The starting design is an 80-residue minibinder that rests two helices and a tail against a carbonic anhydrase from Catellatospora.

Target sequence: MLADGQHPFVITVACADSRATPEIVFDQGLGDVFDNRVAGNIVDDVVLAGIEYALAHMAPPLLMMLGHERCGAVTAAIDAVRTAAMPAGHMVSIVARLRPVAEAALHRPGDPVANAVRANIRAQLDHVLRRSSLVAELANSGQVQLVGALYDLDTGRVTVL

Starting binder sequence: RRAVRMLSMLIIFFESFLERNDSEEIREGLRRLIRRRERVINGDDGGGDFTDDDFREYLRLLLREAEEAGDDKIIVRRRQ

Structure prediction before any mutation:
């Protein structure tokens, strides 16, 4: 973290999973990325504040929602729906936020975790646009672009969604 | 160097697009990005001034081509 001079060109919302560190995934240096790391790449009010802070003070041209294959938080949400059981403690906050994509994913053919991971990337970007008029205004004017991306833990490849 | 890192990210994005979409505009953009990154790495004249506005321009190209291809996975707010 650069205390007095960071100039990121990208804001990321990414999972806290240690295998999906945006700087390593994209071979970026110190100060390039304004990170928001939370299990399941979830957008809550604190993440939104970080996004808005970065746009207001540094104006990076890109906001990227970065999901990854086999996300543990998404898996936990799928398991909670399947078993009708909620996790203990504050894990409920993560599962509750992921529940809509988990429920929808279980109605689709294929691997429900993979389906939910992809759907969550789009859903969290939609949450940002719906909940932040600042981001919506900057996106409409072309000052910031919003991109969803998926990191494949097996191949190391990044797919823009 | 920041310019190299911005170009590298765009190259990843353009390559990812071309894996599932056919676009001459994106192929030409990718060639330009690769050439520009090479010039910046080699210290050639004209390669050192890749700006945030240049980055935005390439992102807009990518997202416009994604929309035209019917690739609705990228969220772009186009209507107010």
């Amino acid at each position: 973290m650069l205390a007095d001079g960071q100039h990121p060109f990208v804001i990321t919302v990414a999972c806290a999973d240690s295998r999906a560190t945006p700087e390593i995934v994209f071979d970026q240096g110190l100060g390039d990325v304004f990170d928001n790391r939370v299990a399941g790449n979830i957008v809550d009010d604190v993440v939104l504040a970080g996004i808005e802070y970065a746009l207001a003070h540094m104006a990076p041209p890109l906001l990227m929602m970065l999901g990854h294959e086999r996300c543990g938080a998404v898996t936990a949400a799928i398991d909670a729906v399947r078993t009708a059981a909620m996790p203990a403690g504050h894990m409920v906050s993560i599962v509750a936020r992921l529940r809509p994509v988990a429920e929808a994913a279980l109605h689709r053919p294929g691997d429900p975790v993979a389906n939910a991971v992809r759907a969550n990337i789009r859903a969290q970007l939609d949450h940002v646009l719906r909940r932040s008029s600042l981001v919506a205004e900057l996106a409409n004017s072309g000052q910031v672009q919003l991109v969803g991306a998926l990191y494949d833990l097996d191949t190391g490849r990044v797919t823009v969604l | 160097r920041r310019a190299v890192r911005m170009l590298s990210m765009l190259i990843i994005f353009f390559e990812s697009f071309l894996e599932r979409n056919d676009s001459e505009e994106i192929r030409e953009g990718l060639r330009r990005l690769i050439r520009r990154r090479e010039r910046v790495i080699n210290g050639d004249d004209g390669g050192g001034d890749f700006t945030d506005d240049d980055f935005r321009e390439y992102l807009r190209l990518l997202l416009r081509e994604a929309e035209e291809a019917g690739d609705d996975k990228i969220i772009v707010r186009r209507r107010q």

The binder's first helix runs from the target's Phe9 and Phe26 to the strand bearing Val160. Its third helix lies over the target's Pro61, Leu62 and Gln145, and its tail meets the target's Leu161. All structures and binding outcomes here are computed estimates, and none has been measured. Each design is compared with the parent sequence, the best one so far.

In this binder, Met6Leu with Ile12Met is predicted to reduce binding sharply. Both first-helix positions keep their target partners, Phe9 for Leu6, and Phe26 and Val158 for Met12. However, the binder's Arg5 loses its backbone hydrogen bond to the target's Gln28, so altered side-chain shapes may disturb how the helix sits.

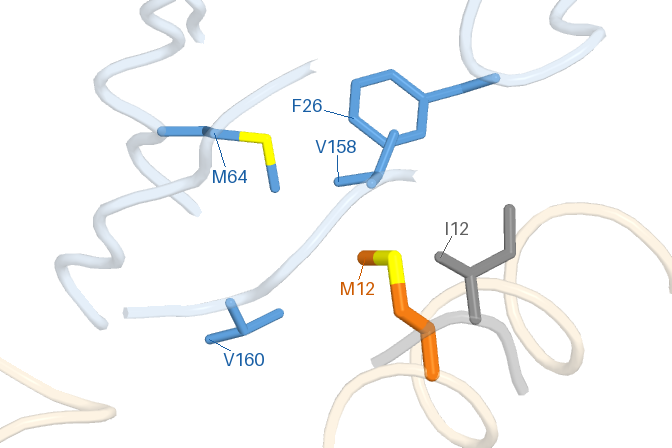
Ile12Met near the target's Phe26 and Val158, with the old side chain gray, the new one orange and target residues blue. The close-ups each come from a single predicted structure, whose polar contacts are dashed; the text goes by what most predictions agree on, which may be fewer bonds.

Leu59Gln with Arg60Tyr likely makes a far poorer binder than the parent sequence. In the third helix, Leu59 originally rests against the target's Leu62 and Gln145, while Arg60 hydrogen-bonds to the target's Gly142 backbone. The variant cannot be placed reliably; losing either the nonpolar contact or the hydrogen bond could be responsible.

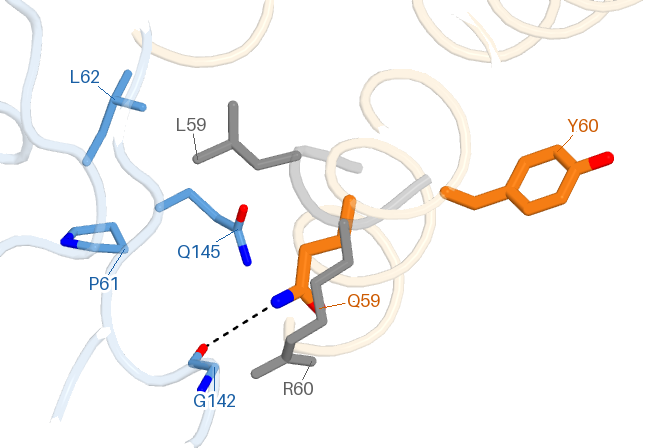
Leu59Gln and Arg60Tyr beside the target's Leu62, Gly142 and Gln145.

Scoring Phe55Trp with Ile75Met suggests poorer binding. Trp55 keeps the target's Phe9, Pro61 and Leu62 and adds a hydrogen bond to the Phe9 backbone, while Met75 in the tail settles against the target's Gln145 and Val147. The binder's Arg5, Phe13 and Ser16 all lose contacts, so the gains may come at the first helix's expense.

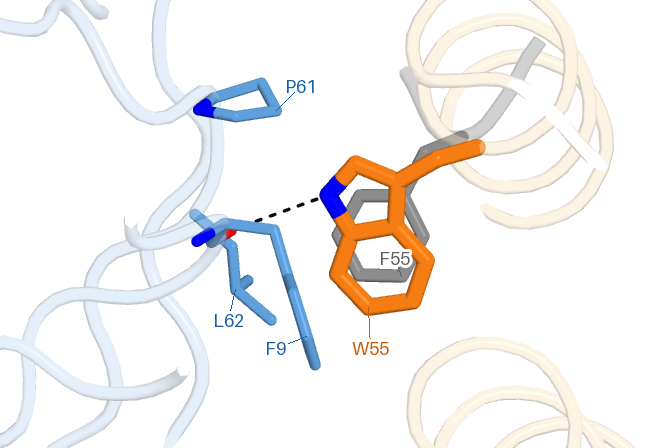
Phe55Trp among the target's Phe9, Pro61 and Leu62.

Predicted binding with Ser16Tyr and Gln80Glu worsens greatly. Ser16 hydrogen-bonds to the target's Val160 backbone, whereas Tyr16 bonds to Val158 instead, and the binder's Ile12 and Arg20 lose their contacts. The ring is probably too bulky here, since binder position 80 only grazes the target's Asn140 either way.

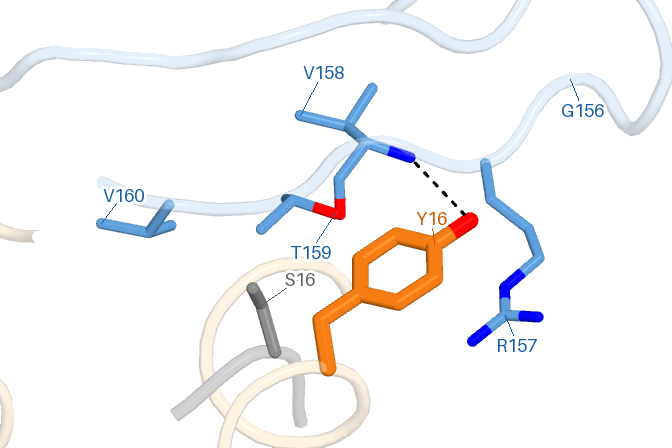
Ser16Tyr along the target's Val158, Thr159 and Val160.

Arg56Asp with Leu59Ile is not expected to alter binding, and the parent sequence stays. Asp56 gives up arginine's hydrogen bonds to the target's Ala59 and Gln143 backbones but forms one with Gln145, which may compensate. Ile59 remains nonpolar and keeps the target's Leu62 and Gln145.

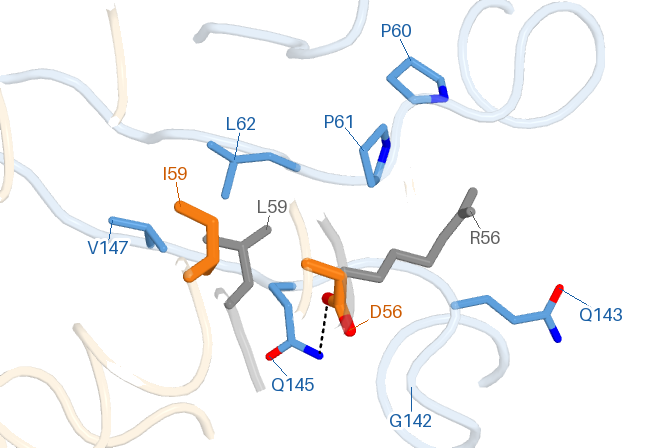
Arg56Asp and Leu59Ile near the target's Leu62, Gln143 and Gln145.

Phe55Met with Arg79Pro likely gives a better binder than the parent sequence. Met55 keeps the target's Phe9 and Pro61 but releases Leu62, and the binder's Leu59 now reaches Pro61 too. Pro79 meets the target's Leu129, where arginine had no lasting contact. A flexible methionine and a stiffer tail could each help, and both are carried forward.

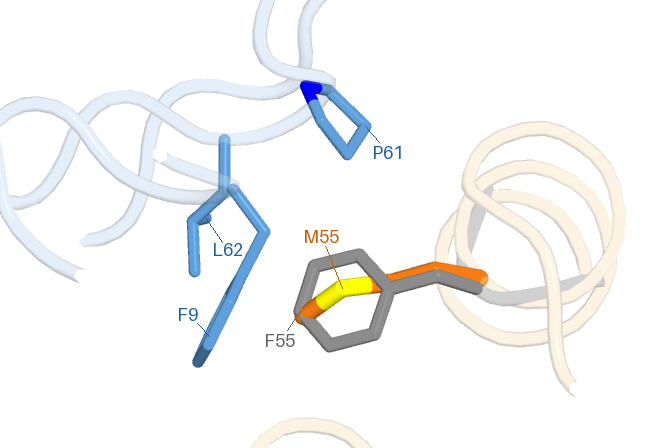
Phe55Met beside the target's Phe9, Pro61 and Leu62.

Scoring Phe13Tyr with Ser16Asp suggests much poorer binding, and no dependable binding arrangement emerges. In the parent sequence, Phe13 sits among the target's Leu62, Met64, Val147 and Val160, and Ser16 bonds to the Val160 backbone. A hydroxyl in that greasy pocket is plausibly costly, though the new charge next door may contribute.

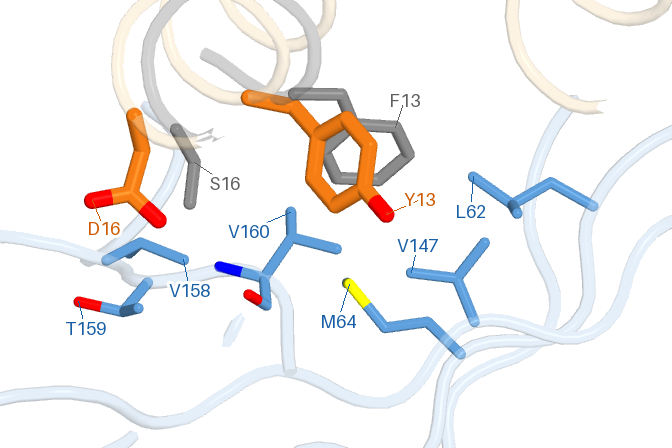
Phe13Tyr and Ser16Asp, laid onto the earlier design's pose, near the target's Leu62, Met64, Val147 and Val160.

Modelled binding with Met6Phe and Glu19Leu worsens severely. Met6 had touched the target's Phe9, and Glu19 had formed a salt bridge with the target's Arg157. Leucine cannot pair with that charge, and phenylalanine is stiffer than methionine, but the variant's position is too uncertain to separate these effects.

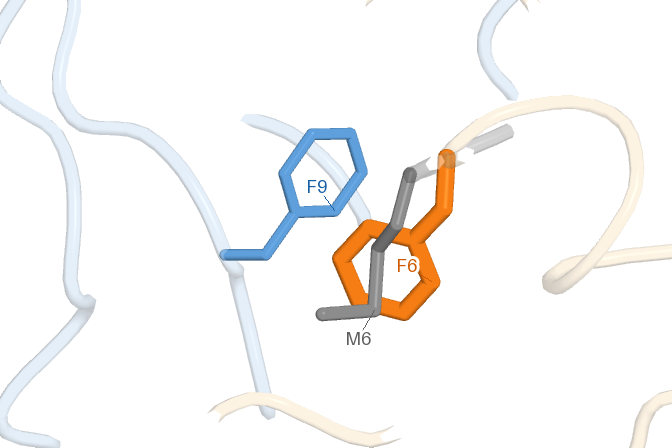
Met6Phe next to the target's Phe9.

Met9Asn with Arg56Leu is predicted to reduce binding drastically, leaving no trustworthy model of the complex. The binder's Met9 had lain against the target's Phe9 and Phe26, rings that a short polar asparagine would cover poorly. Leu56 also has no side-chain group to replace arginine's hydrogen bonds.

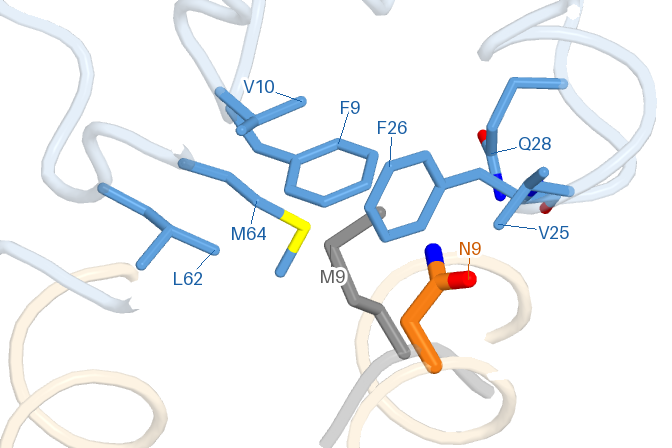
Met9Asn near the target's Phe9 and Phe26.

Combining Arg5Asn, Met6Leu and Arg56Phe likely yields a far weaker binder than the parent sequence. Asn5 reduces a salt bridge with the target's Asp32 to a hydrogen bond, while Leu6 still touches the target's Phe9. Phe56 lies against the target's Pro61, Gln143 and Gln145 without hydrogen bonding. The binder shifts, perhaps because polar anchors weaken on both helices.

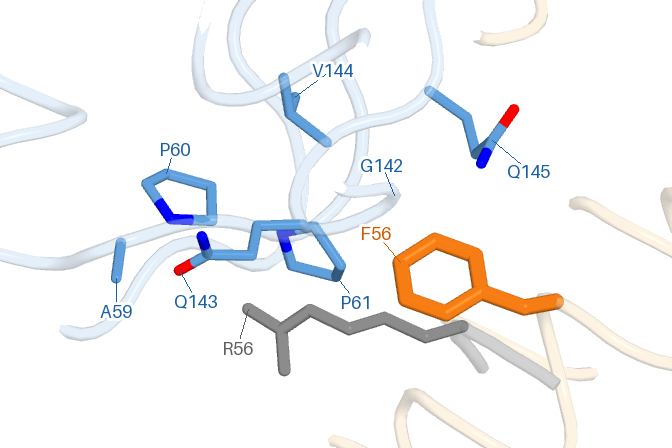
Arg56Phe beside the target's Pro61, Gln143 and Gln145.

Scoring Arg2His with Leu59Arg suggests far poorer binding, with no credible placement on the target. Arg2 had hydrogen-bonded to the target's His7 backbone, which histidine may be too short to reach. Arg59 puts a charge where leucine covered the target's Pro61 and Leu62. Together with the glutamine and isoleucine designs, this suggests that position 59 prefers a nonpolar side chain.

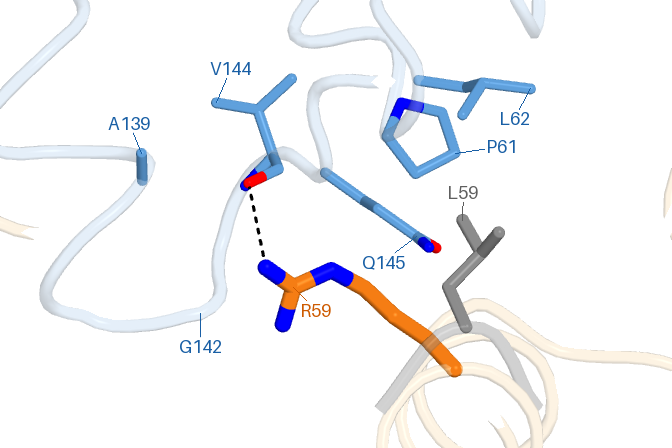
Leu59Arg near the target's Pro61, Leu62 and Gln145.

Predicted binding with Lys73Glu and Ile75Met improves, and both enter the parent sequence. Glu73 only brushes the target's Leu161, but removes a positive charge from a region near the target's Arg118 and Arg122. Where isoleucine made glancing contact, Met75 nestles against the target's Ile121, Arg122, Gly148 and Leu161. Its backbone hydrogen-bonds to Gly148 and Leu161, taking over the latter from the binder's Ile74. Met75 sat differently in the Trp55 design, so its value probably depends on context.

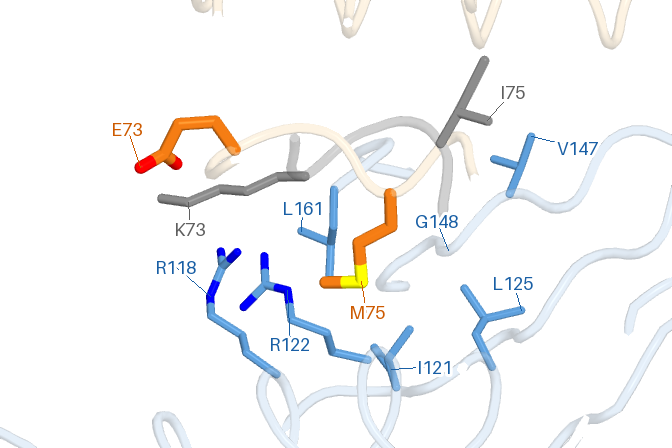
Ile75Met and Lys73Glu near the target's Arg118, Ile121, Arg122, Gly148 and Leu161.

Met9Leu, Ser16Asp and Arg20Lys together are expected to reduce binding. Leu9 keeps the target's Phe26 but loses Phe9, Gln28 and Met64. Asp16 and Lys20 both retain hydrogen bonds to the target's Val160 backbone. Thinner packing or a charge held against that strand might explain the decline.

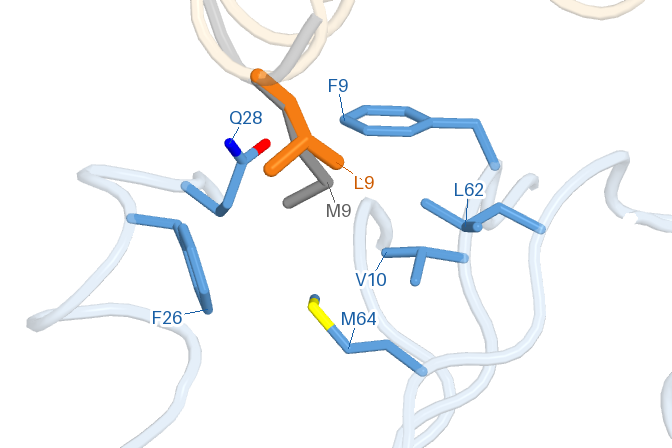
Met9Leu among the target's Phe9, Phe26, Gln28 and Met64.

Arg56Lys with Glu73Asp likely makes a poorer binder than the parent sequence. Lys56 stays against the target's Pro61 and Gln143 but loses arginine's hydrogen bonds, while Asp73 remains at the fringe of the interface. Since aspartate found a replacement bond and was tolerated, hydrogen bonding may matter more than positive charge at position 56.

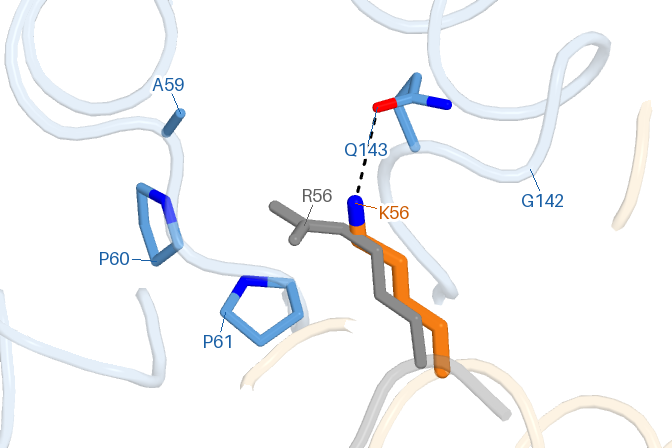
Arg56Lys beside the target's Ala59, Pro61 and Gln143.

Scoring Arg2Phe, Met75Phe and Arg78His suggests much weaker binding. Phe2 loses the hydrogen bond to the target's His7, and His78 rests against the target's Asn140. Phe75 trades methionine's packing and backbone bonds for contact with the target's Val147, and the binder's Ile74 resumes bonding to Leu161. The ring may not fit where the flexible chain did.

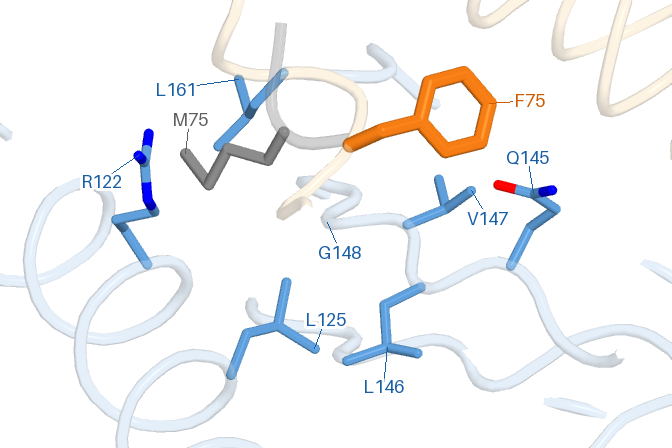
Met75Phe near the target's Val147, Gly148 and Leu161.

Modelled binding with Leu63Ala, Asp72Pro and Arg77Leu improves, and all three are kept. Leu77 gives up a salt bridge with the target's Asp126, but also removes a like charge near Arg122. It lies against the target's Leu125 and Leu129, keeps the backbone bond to Leu146 and adds one to Gln145. Ala63 largely withdraws from the target's Gln145, and Pro72 preserves a backbone bond to the target's Arg122. Nonpolar packing at position 77 is a plausible cause, though it is not tested alone.

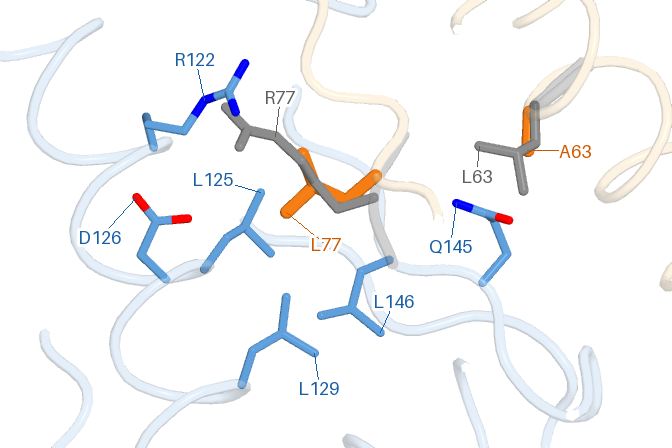
Arg77Leu and Leu63Ala near the target's Leu125, Asp126, Leu129 and Gln145.

Met9Leu, Ile26Met and Arg36Lys are predicted to leave binding about the same, and are not carried forward. Here Leu9 keeps both the target's Phe9 and Phe26, losing Gln28, while binder positions 26 and 36 in the second helix make no lasting target contact. Leucine can apparently serve at position 9, so it may not be the cause of the earlier decline.

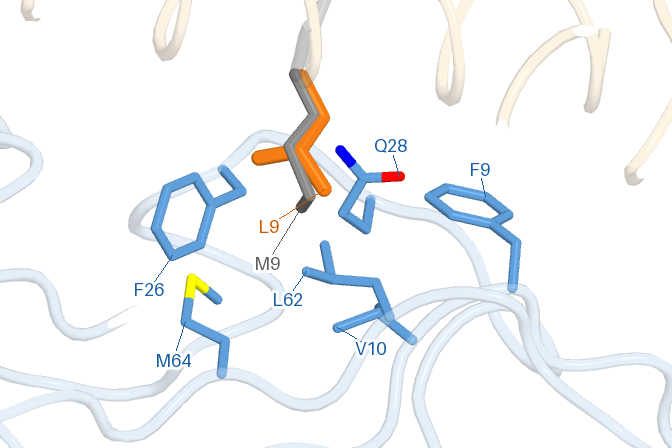
Met9Leu beside the target's Phe9, Phe26 and Gln28.

The best design overall carries Phe55Met, Leu63Ala, Asp72Pro, Lys73Glu, Ile75Met, Arg77Leu and Arg79Pro. It has a confidently modelled interface and is predicted to bind far better than the starting design.

Best binder sequence: RRAVRMLSMLIIFFESFLERNDSEEIREGLRRLIRRRERVINGDDGGGDFTDDDMREYLRLLAREAEEAGDPEIMVLRPQ

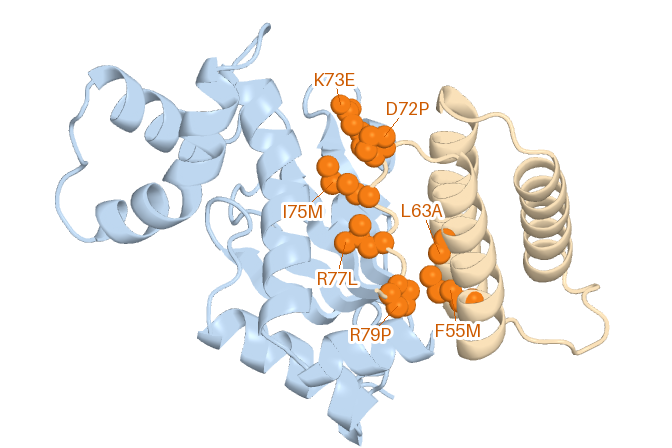
The final complex, with the target pale blue, the binder pale orange and side chains that differ from the start as orange spheres.

The predictions favor a nonpolar core, with the binder's Met6, Met9 or Leu9, Ile12 and Phe13 covering the target's Phe9, Phe26, Leu62 and Val160. Beside them, they favor methionine at binder position 55 and leucine or isoleucine at 59. Around this core they favor polar anchors from binder to target: Arg2 to His7, Arg5 to Asp32, a small Ser16 and Arg20 to Val160, Glu19 to Arg157, Arg60 to Gly142, and a hydrogen-bonding side chain at 56. In the tail, they favor Met75 and Leu77 against the target's Ile121, Leu125 and Leu129, with backbone bonds to the neighboring strands, prolines at 72 and 79, and less positive charge near the target's arginines.

Because the substitutions come in groups, each preference is an inference. The predictions argue against polar side chains at binder positions 9, 13 and 59, replacing Met6, bulky rings at 16 and 75, and removing an anchoring hydrogen bond without supplying another.